The target was a CPCC family cysteine-rich protein from Serratia entomophila, or possibly one domain of it: MKIEFTYSEVVDFLSSYNMFSLKPNERTRVLFENGVIDSDDVALAKKQEFNLEIKDAYIISPLIINKYLEHEVEVITGNSIEIIDHKDEDIHGLACNACNYVVFESKEDAFFEVCPVCGWQNDGSDPNDHSSANKTVMHEYIKSMEFKKLISEGEGMYKRVNVPLIP

The starting binder was a nanobody of 117 residues: QVQLVESGGGLVQAGGSLRLSCAASGIPIRVYDMAWYRQDPGKQRALVARITTDGDTLYDDSVKGRFTISRDNAKNTVHLQMNSLKPEDTAVYYCNAVWPLFNLEYWGQGTQVTVSS

Computed backbone of the complex, before any changes:
Amino acid sequence: MKIEFTYSEVVDFLSSYNMFSLKPNERTRVLFENGVIDSDDVALAKKQEFNLEIKDAYIISPLIINKYLEHEVEVITGNSIEIIDHKDEDIHGLACNACNYVVFESKEDAFFEVCPVCGWQNDGSDPNDHSSANKTVMHEYIKSMEFKKLISEGEGMYKRVNVPLIP
Amino acid sequence: QVQLVESGGGLVQAGGSLRLSCAASGIPIRVYDMAWYRQDPGKQRALVARITTDGDTLYDDSVKGRFTISRDNAKNTVHLQMNSLKPEDTAVYYCNAVWPLFNLEYWGQGTQVTVSS
Repeated sequence: MKIEFTYSEVVDFLSSYNMFSLKPNERTRVLFENGVIDSDDVALAKKQEFNLEIKDAYIISPLIINKYLEHEVEVITGNSIEIIDHKDEDIHGLACNACNYVVFESKEDAFFEVCPVCGWQNDGSDPNDHSSANKTVMHEYIKSMEFKKLISEGEGMYKRVNVPLIP
Repeated sequence: QVQLVESGGGLVQAGGSLRLSCAASGIPIRVYDMAWYRQDPGKQRALVARITTDGDTLYDDSVKGRFTISRDNAKNTVHLQMNSLKPEDTAVYYCNAVWPLFNLEYWGQGTQVTVSS
């Protein structure tokens, strides 16, 4: 039996867990680098008024699937949960041309961006053409041990579409 | 401040063993995928062994059967047991921690392993 939560409750929990886990010096560095505070001063950065800024500095992609988020909660709490909204069919975005995982929210987000799963920079190259940005041909890249390693590390984080039929 | 501190390196004869330890402070490794990397002079760091939050392991082919990665989340430590060491295993070894959900990554400062023939 799994306790039910909303997507927003789970995202808030995970973001809060990360916020609570930051050491004072890390918290100070994030606030300073984001321009929220003007000095690298732990005594300033410790104040509660900056908690929301810290939470907002670490964005969880809306394209990450519920199974992955549910697993993250279980790792932290030891409890099995179910997210009752944000189902896979509700997730809409653009797939990486190399690995077919849906990792980009829009065409603008995809433009020349590096896929967080497989590392291919989505430059619009034809799969058989040499890509200057990637310094290789896509079809050769997807056969590489590097690609296979990255896919195994990122498997289960995003949904995958247009999966080739395998005879 | 997040710190990953490696220990257990040193000089050892070929065929010997070493146990590397990585002590983490400032993060709960329970939520991190942990790894050991090696670096040869003038080269990029290369993965040696990785252990996920679930305890699943991945090894570079050159070390399979000789090296074992393990984690102790209660002690916040990761280990690399290195058996049947070869001169080719000589390198600086680095501890690495990754939490993909938030795109967080940390590195240790490294420990030298030297295997003499």

Every structure and binding outcome here came from computational prediction, not measurement. Residues are numbered sequentially along each chain, without an antibody numbering scheme.

Let's begin with the site, which was mostly helical. The binder's CDR3 loop set L101 and F102 against a largely hydrophobic patch formed by target L14, Y58, I60 and Y68, while its W99 hydrogen-bonded to target E72. CDR1 met target Y17 and I76. CDR2 lay against target H71 and V75, and its R50 formed a salt bridge with target E153. Each step began from the best design so far, which we'll call the parent.

## Step 1: L101A and F102L

Both substitutions shrank a side chain. The binder's L101 had rested on target L14, I60, Y68 and E72, and its F102 on target L14, S15, N18, Y58 and I60. Predicted affinity fell sharply, and the binder could not be placed reliably. Lost hydrophobic surface was a likely cause, though neither substitution was tested alone.

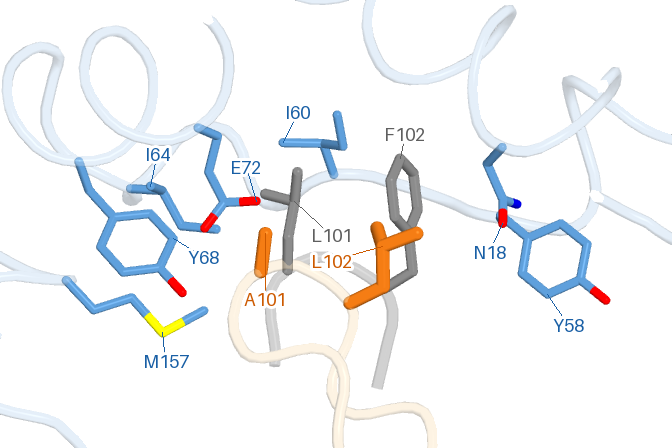
L101A and F102L are overlaid on the parent's pose, with old side chains gray, new ones orange, and target residues, including Y58, I60 and Y68, blue. The close-ups each come from a single predicted structure, whose polar contacts are dashed; the description keeps to bonds found in a majority of the models.

## Step 2: R30I and L101I

Here L101, on the hydrophobic patch, became its isomer isoleucine, and R30, which had hydrogen-bonded to target Y17, became isoleucine too. The result was a steep fall in predicted affinity, with no trustworthy pose. Branching nearer the backbone may have spoiled the fit at 101, and losing the arginine may have contributed.

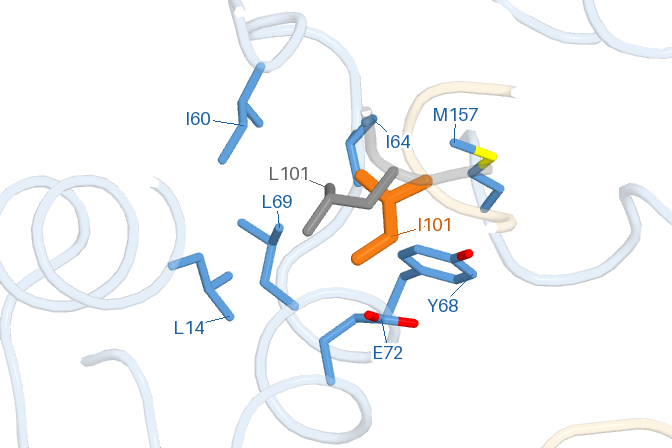
L101I is laid onto the parent's pose among target L14, I60, Y68 and E72.

## Step 3: G26A, L104Y and Y106W

Now look at the periphery. The binder's G26 had grazed target S21 and K23, its Y106 had brushed target E26, and its L104 had leaned on target Y58. With all three enlarged, predicted affinity dropped a long way. The pose was uncertain, so contacts could not tell us why.

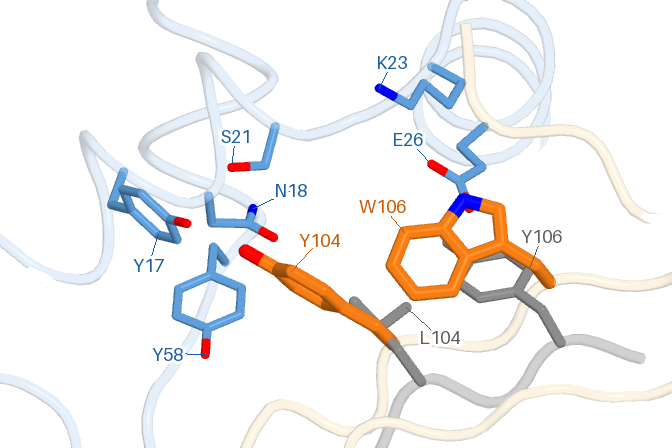
L104Y and Y106W appear with target K23, E26 and Y58.

## Step 4: G26P, L101Y and F102Q

This step put polar groups on both residues covering target L14 and I60, and a rigid proline near target K23. Predicted affinity fell heavily, and no dependable complex emerged. Burying a hydroxyl or amide without a partner is costly, which may have mattered here, as may the stiffer backbone.

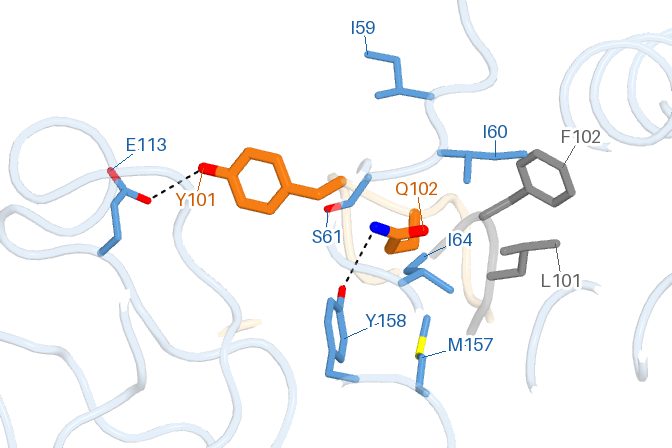
L101Y and F102Q are shown with target I60, I64 and M157.

## Step 5: R30I, L101F and L104R

The binder's R30 had bonded to target Y17, its L101 had sat against target Y68 and its neighbours, and its L104 had touched target Y58. Replacing them brought a large fall in predicted affinity and left the binding mode unresolved. Extra bulk at 101 and a charge at 104 were both plausible liabilities.

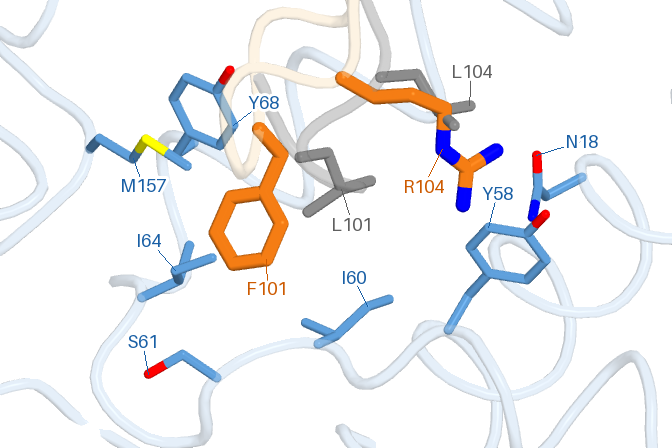
L101F and L104R are superimposed on the parent's pose near target Y58, I60 and Y68.

## Step 6: R30I and W99R

Both old residues had contacted target Y17, and W99 had also lain against target N18 and bonded to E72. Predicted affinity fell. R99 made a salt bridge with target E72 but lost the ring's packing, I30 only skimmed target Y17 and V75, and F102 slipped off target L14. The new charge pair apparently could not cover those losses.

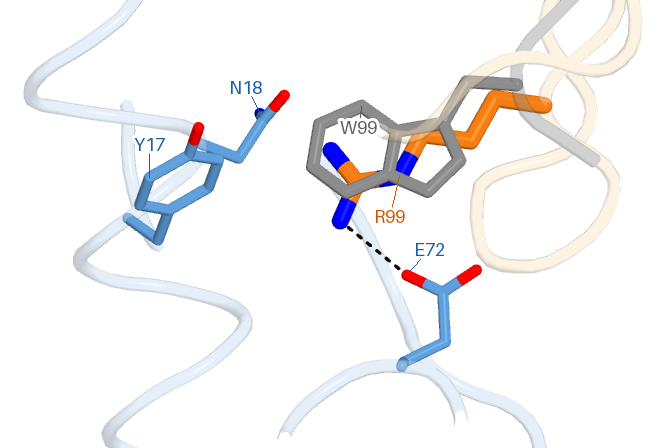
W99R is drawn beside target Y17, N18 and E72.

## Step 7: T53S and W99R

The same tryptophan substitution came with a trimming of T53, which had rested on target V75. Again predicted affinity went down. R99 paired with target E72, S53 lightly touched target H71, and the binder gained a hydrogen bond to target E26 while losing one to Y17. These two steps suggested that the ring at 99 mattered, though neither isolated it.

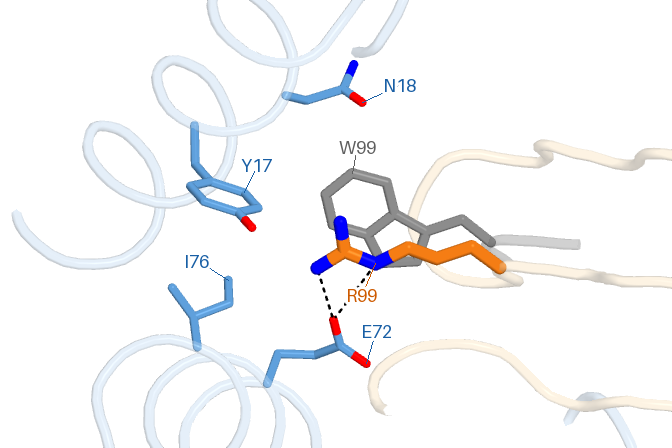
W99R appears with target Y17, N18, E72 and I76.

## Step 8: P100M and L101R

The binder's P100 had lain against target M157, next to L101 on the hydrophobic patch. Predicted affinity plunged, and there was no reliable pose to inspect. A charge facing target L14 and I60 was probably unfavorable, and removing the proline may also have altered the loop.

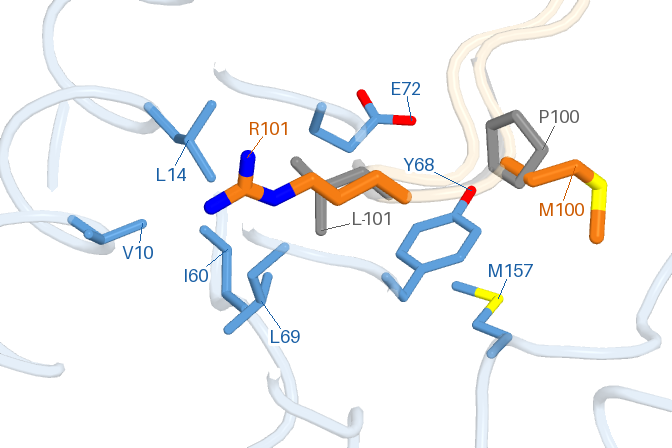
P100M and L101R are placed on the parent's pose with target L14, I60, Y68 and M157.

## Step 9: L58G and F102L

The binder's L58 had made no consistent contact, whereas its F102 had spanned the target from L14 to Y58 and I60. A severe fall in predicted affinity followed, and the placement became uncertain. The lost ring was the natural suspect, although glycine could also have loosened CDR2.

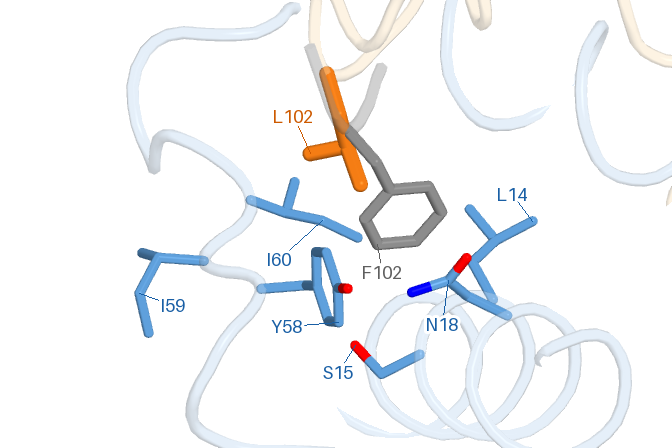
F102L is overlaid on the parent's pose beside target L14, N18, Y58 and I60.

## Step 10: R30S, L58P and F102L

F102L returned to the patch, now with proline replacing the binder's unengaged L58 and serine replacing R30, the partner of target Y17. Predicted affinity fell far below the parent's, without a credible pose. Every variant carrying F102L had fared badly, hinting that leucine could not stand in for the ring. The starting design remained the parent.

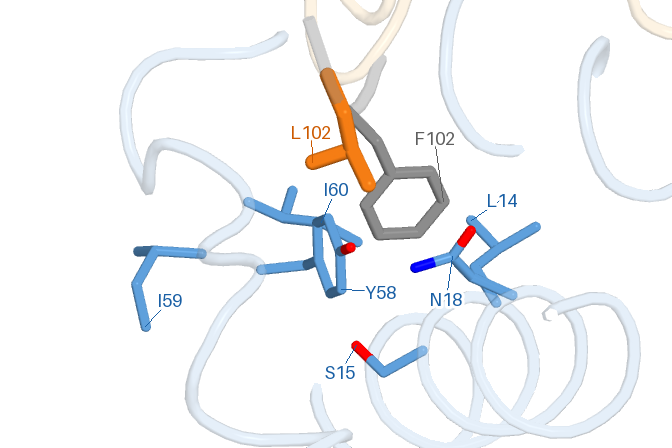
F102L is set on the parent's pose among target L14, S15, Y58 and I60.

## Step 11: D54Y and P100K

The binder's D54 had touched and hydrogen-bonded to target H71, and its P100 had contacted target M157. Predicted affinity rose sharply, and both substitutions were carried forward.

Y54 lay against target H71 without the hydrogen bond, while K100 only grazed target Y68, E153 and M157. Elsewhere, the binder's R30 and V31 engaged target V75, and its L58 reached target K149. These modest contacts did not readily explain so large a gain. A more positive binder may have suited this glutamate-bearing surface.

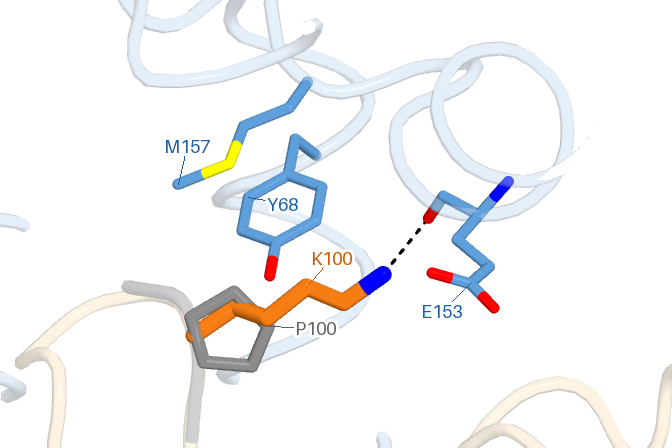
P100K is shown near target Y68, E153 and M157.

## Step 12: Y54H, L58T and L101F

In the new parent, Y54 touched target H71, L58 touched target K149, and L101 held its original contacts. Substituting all three sent predicted affinity steeply down.

H54 hydrogen-bonded to target H71, and T58 lost contact. F101 reached further, to target Y58 and L69, but notice its neighbours: F102 lost target S15 and I60, and L104 lost target Y58. The larger side chain may have gained its contacts by displacing theirs.

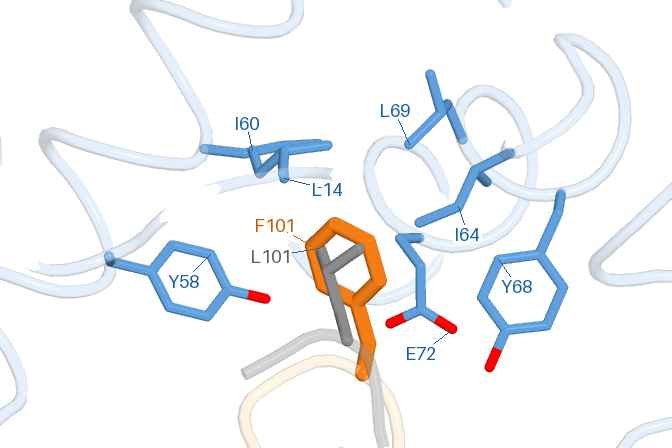
L101F is drawn among target L14, Y58, I60, Y68 and L69.

## Step 13: R50H, T52N and D56N

Of these CDR2 residues, only R50 had steadily engaged the target, through packing and a salt bridge with E153. Predicted affinity rose, and this variant became the parent.

H50 settled against target K149 and hydrogen-bonded to S152. N52 bonded to target S152 and E155, and N56 to E155 as well. The binder's D33 and V98 also met target E153, and its Y54 met E155. This polar network plausibly outweighed the lost salt bridge, with credit belonging to the three substitutions as a group.

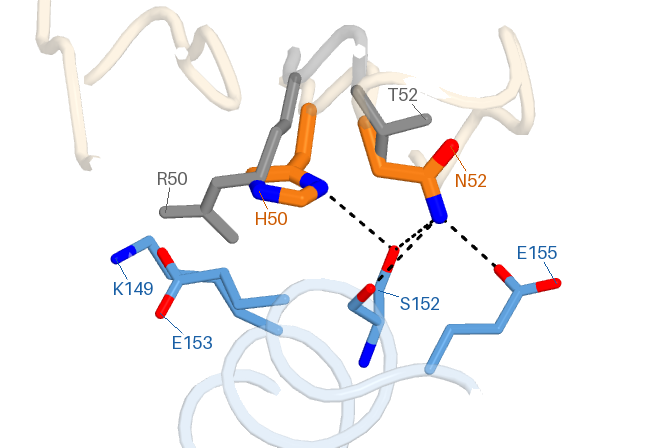
R50H and T52N appear with target K149, S152, E153 and E155.

## Step 14: L58D and K100P

By now the binder's L58 lay across target M145, K148 and K149. Its K100 formed a salt bridge with target E153 and hydrogen-bonded to the backbone of target P116 and V117. With both replaced, predicted affinity fell. D58 merely brushed target S152, and P100 target Y68 and M157. Losing the leucine's packing, the lysine's bonds, or both probably accounted for it.

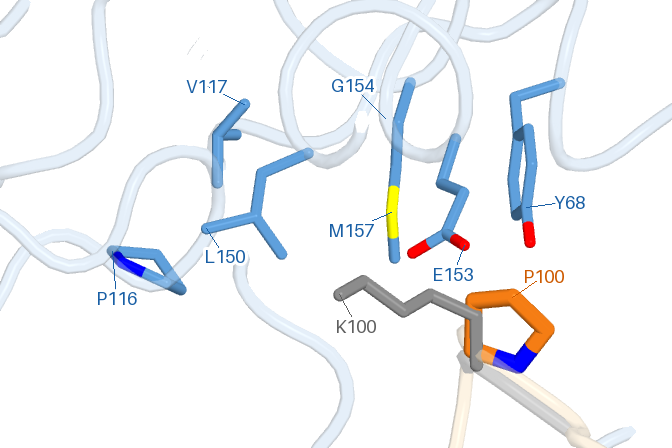
K100P is shown with target P116, V117, E153 and M157.

## Step 15: T53I and F102M

The parent's T53 hydrogen-bonded to target H71, and its F102 covered target L14, N18, Y58 and I60. The pair of substitutions lowered predicted affinity. I53, lacking a hydroxyl, scarcely reached target H71, and M102 lost target I60, while other contacts shifted both ways. A flexible methionine may have filled the patch less well than a flat ring, but the missing hydrogen bond could also have been responsible.

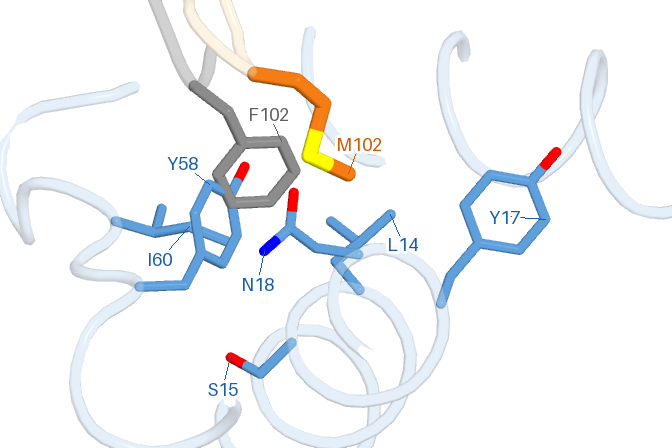
F102M is drawn beside target L14, N18, Y58 and I60.

## Step 16: D33S and Y106W

The binder's D33 had pressed against target E153, bringing like charges together, and its Y106 had touched and hydrogen-bonded to target E26. Predicted affinity went up, and both substitutions were kept. S33 made only slight contact with target E153, W106 rested on target E26 without the bond, and W99 regained target N18. Relief of repulsion was an attractive explanation, though the larger ring may have helped.

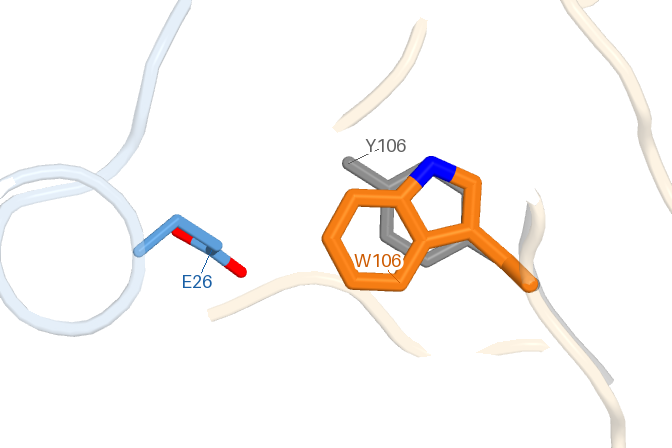
Y106W appears next to target E26.

## The design and its lessons

The best design overall was this one: QVQLVESGGGLVQAGGSLRLSCAASGIPIRVYSMAWYRQDPGKQRALVAHINTYGNTLYDDSVKGRFTISRDNAKNTVHLQMNSLKPEDTAVYYCNAVWKLFNLEWWGQGTQVTVSS

It carried D33S, R50H, T52N, D54Y, D56N, P100K and Y106W. Its predicted affinity stood far above the starting design's, and its interface was modelled with confidence.

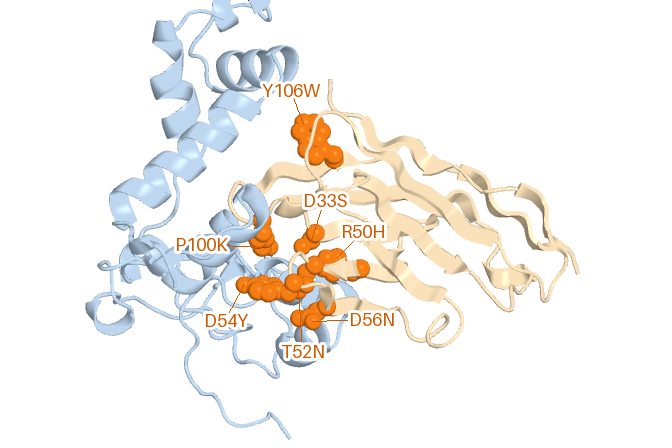
The whole final complex shows the target in pale blue and the binder in pale orange, with side chains that differ from the start as orange spheres.

So what did this target want? Substitutions always came in groups, so lessons about single positions remain inferences. The predictions favored a precisely shaped hydrophobic core in CDR3: leucine at 101 and phenylalanine at 102 on target L14 and I60, flanked by tryptophan at 99 on target Y17 and leucine at 104 on target Y58.

Around that core, they favored lysine at 100 to pair with target E153, a small neutral residue at 33, and hydrogen-bonding side chains at 50, 52 and 56 facing target S152 and E155. The best design also held R30 by target V75, T53 and Y54 by target H71, L58 against target M145 and K149, and W106 on target E26.

The predictions disfavored variants that reshaped L101 or made it polar, removed the ring at 99 or 102, or put aspartate at 33 or 58. They favored keeping the hydrophobic core intact and matching the charges and hydrogen bonds around it.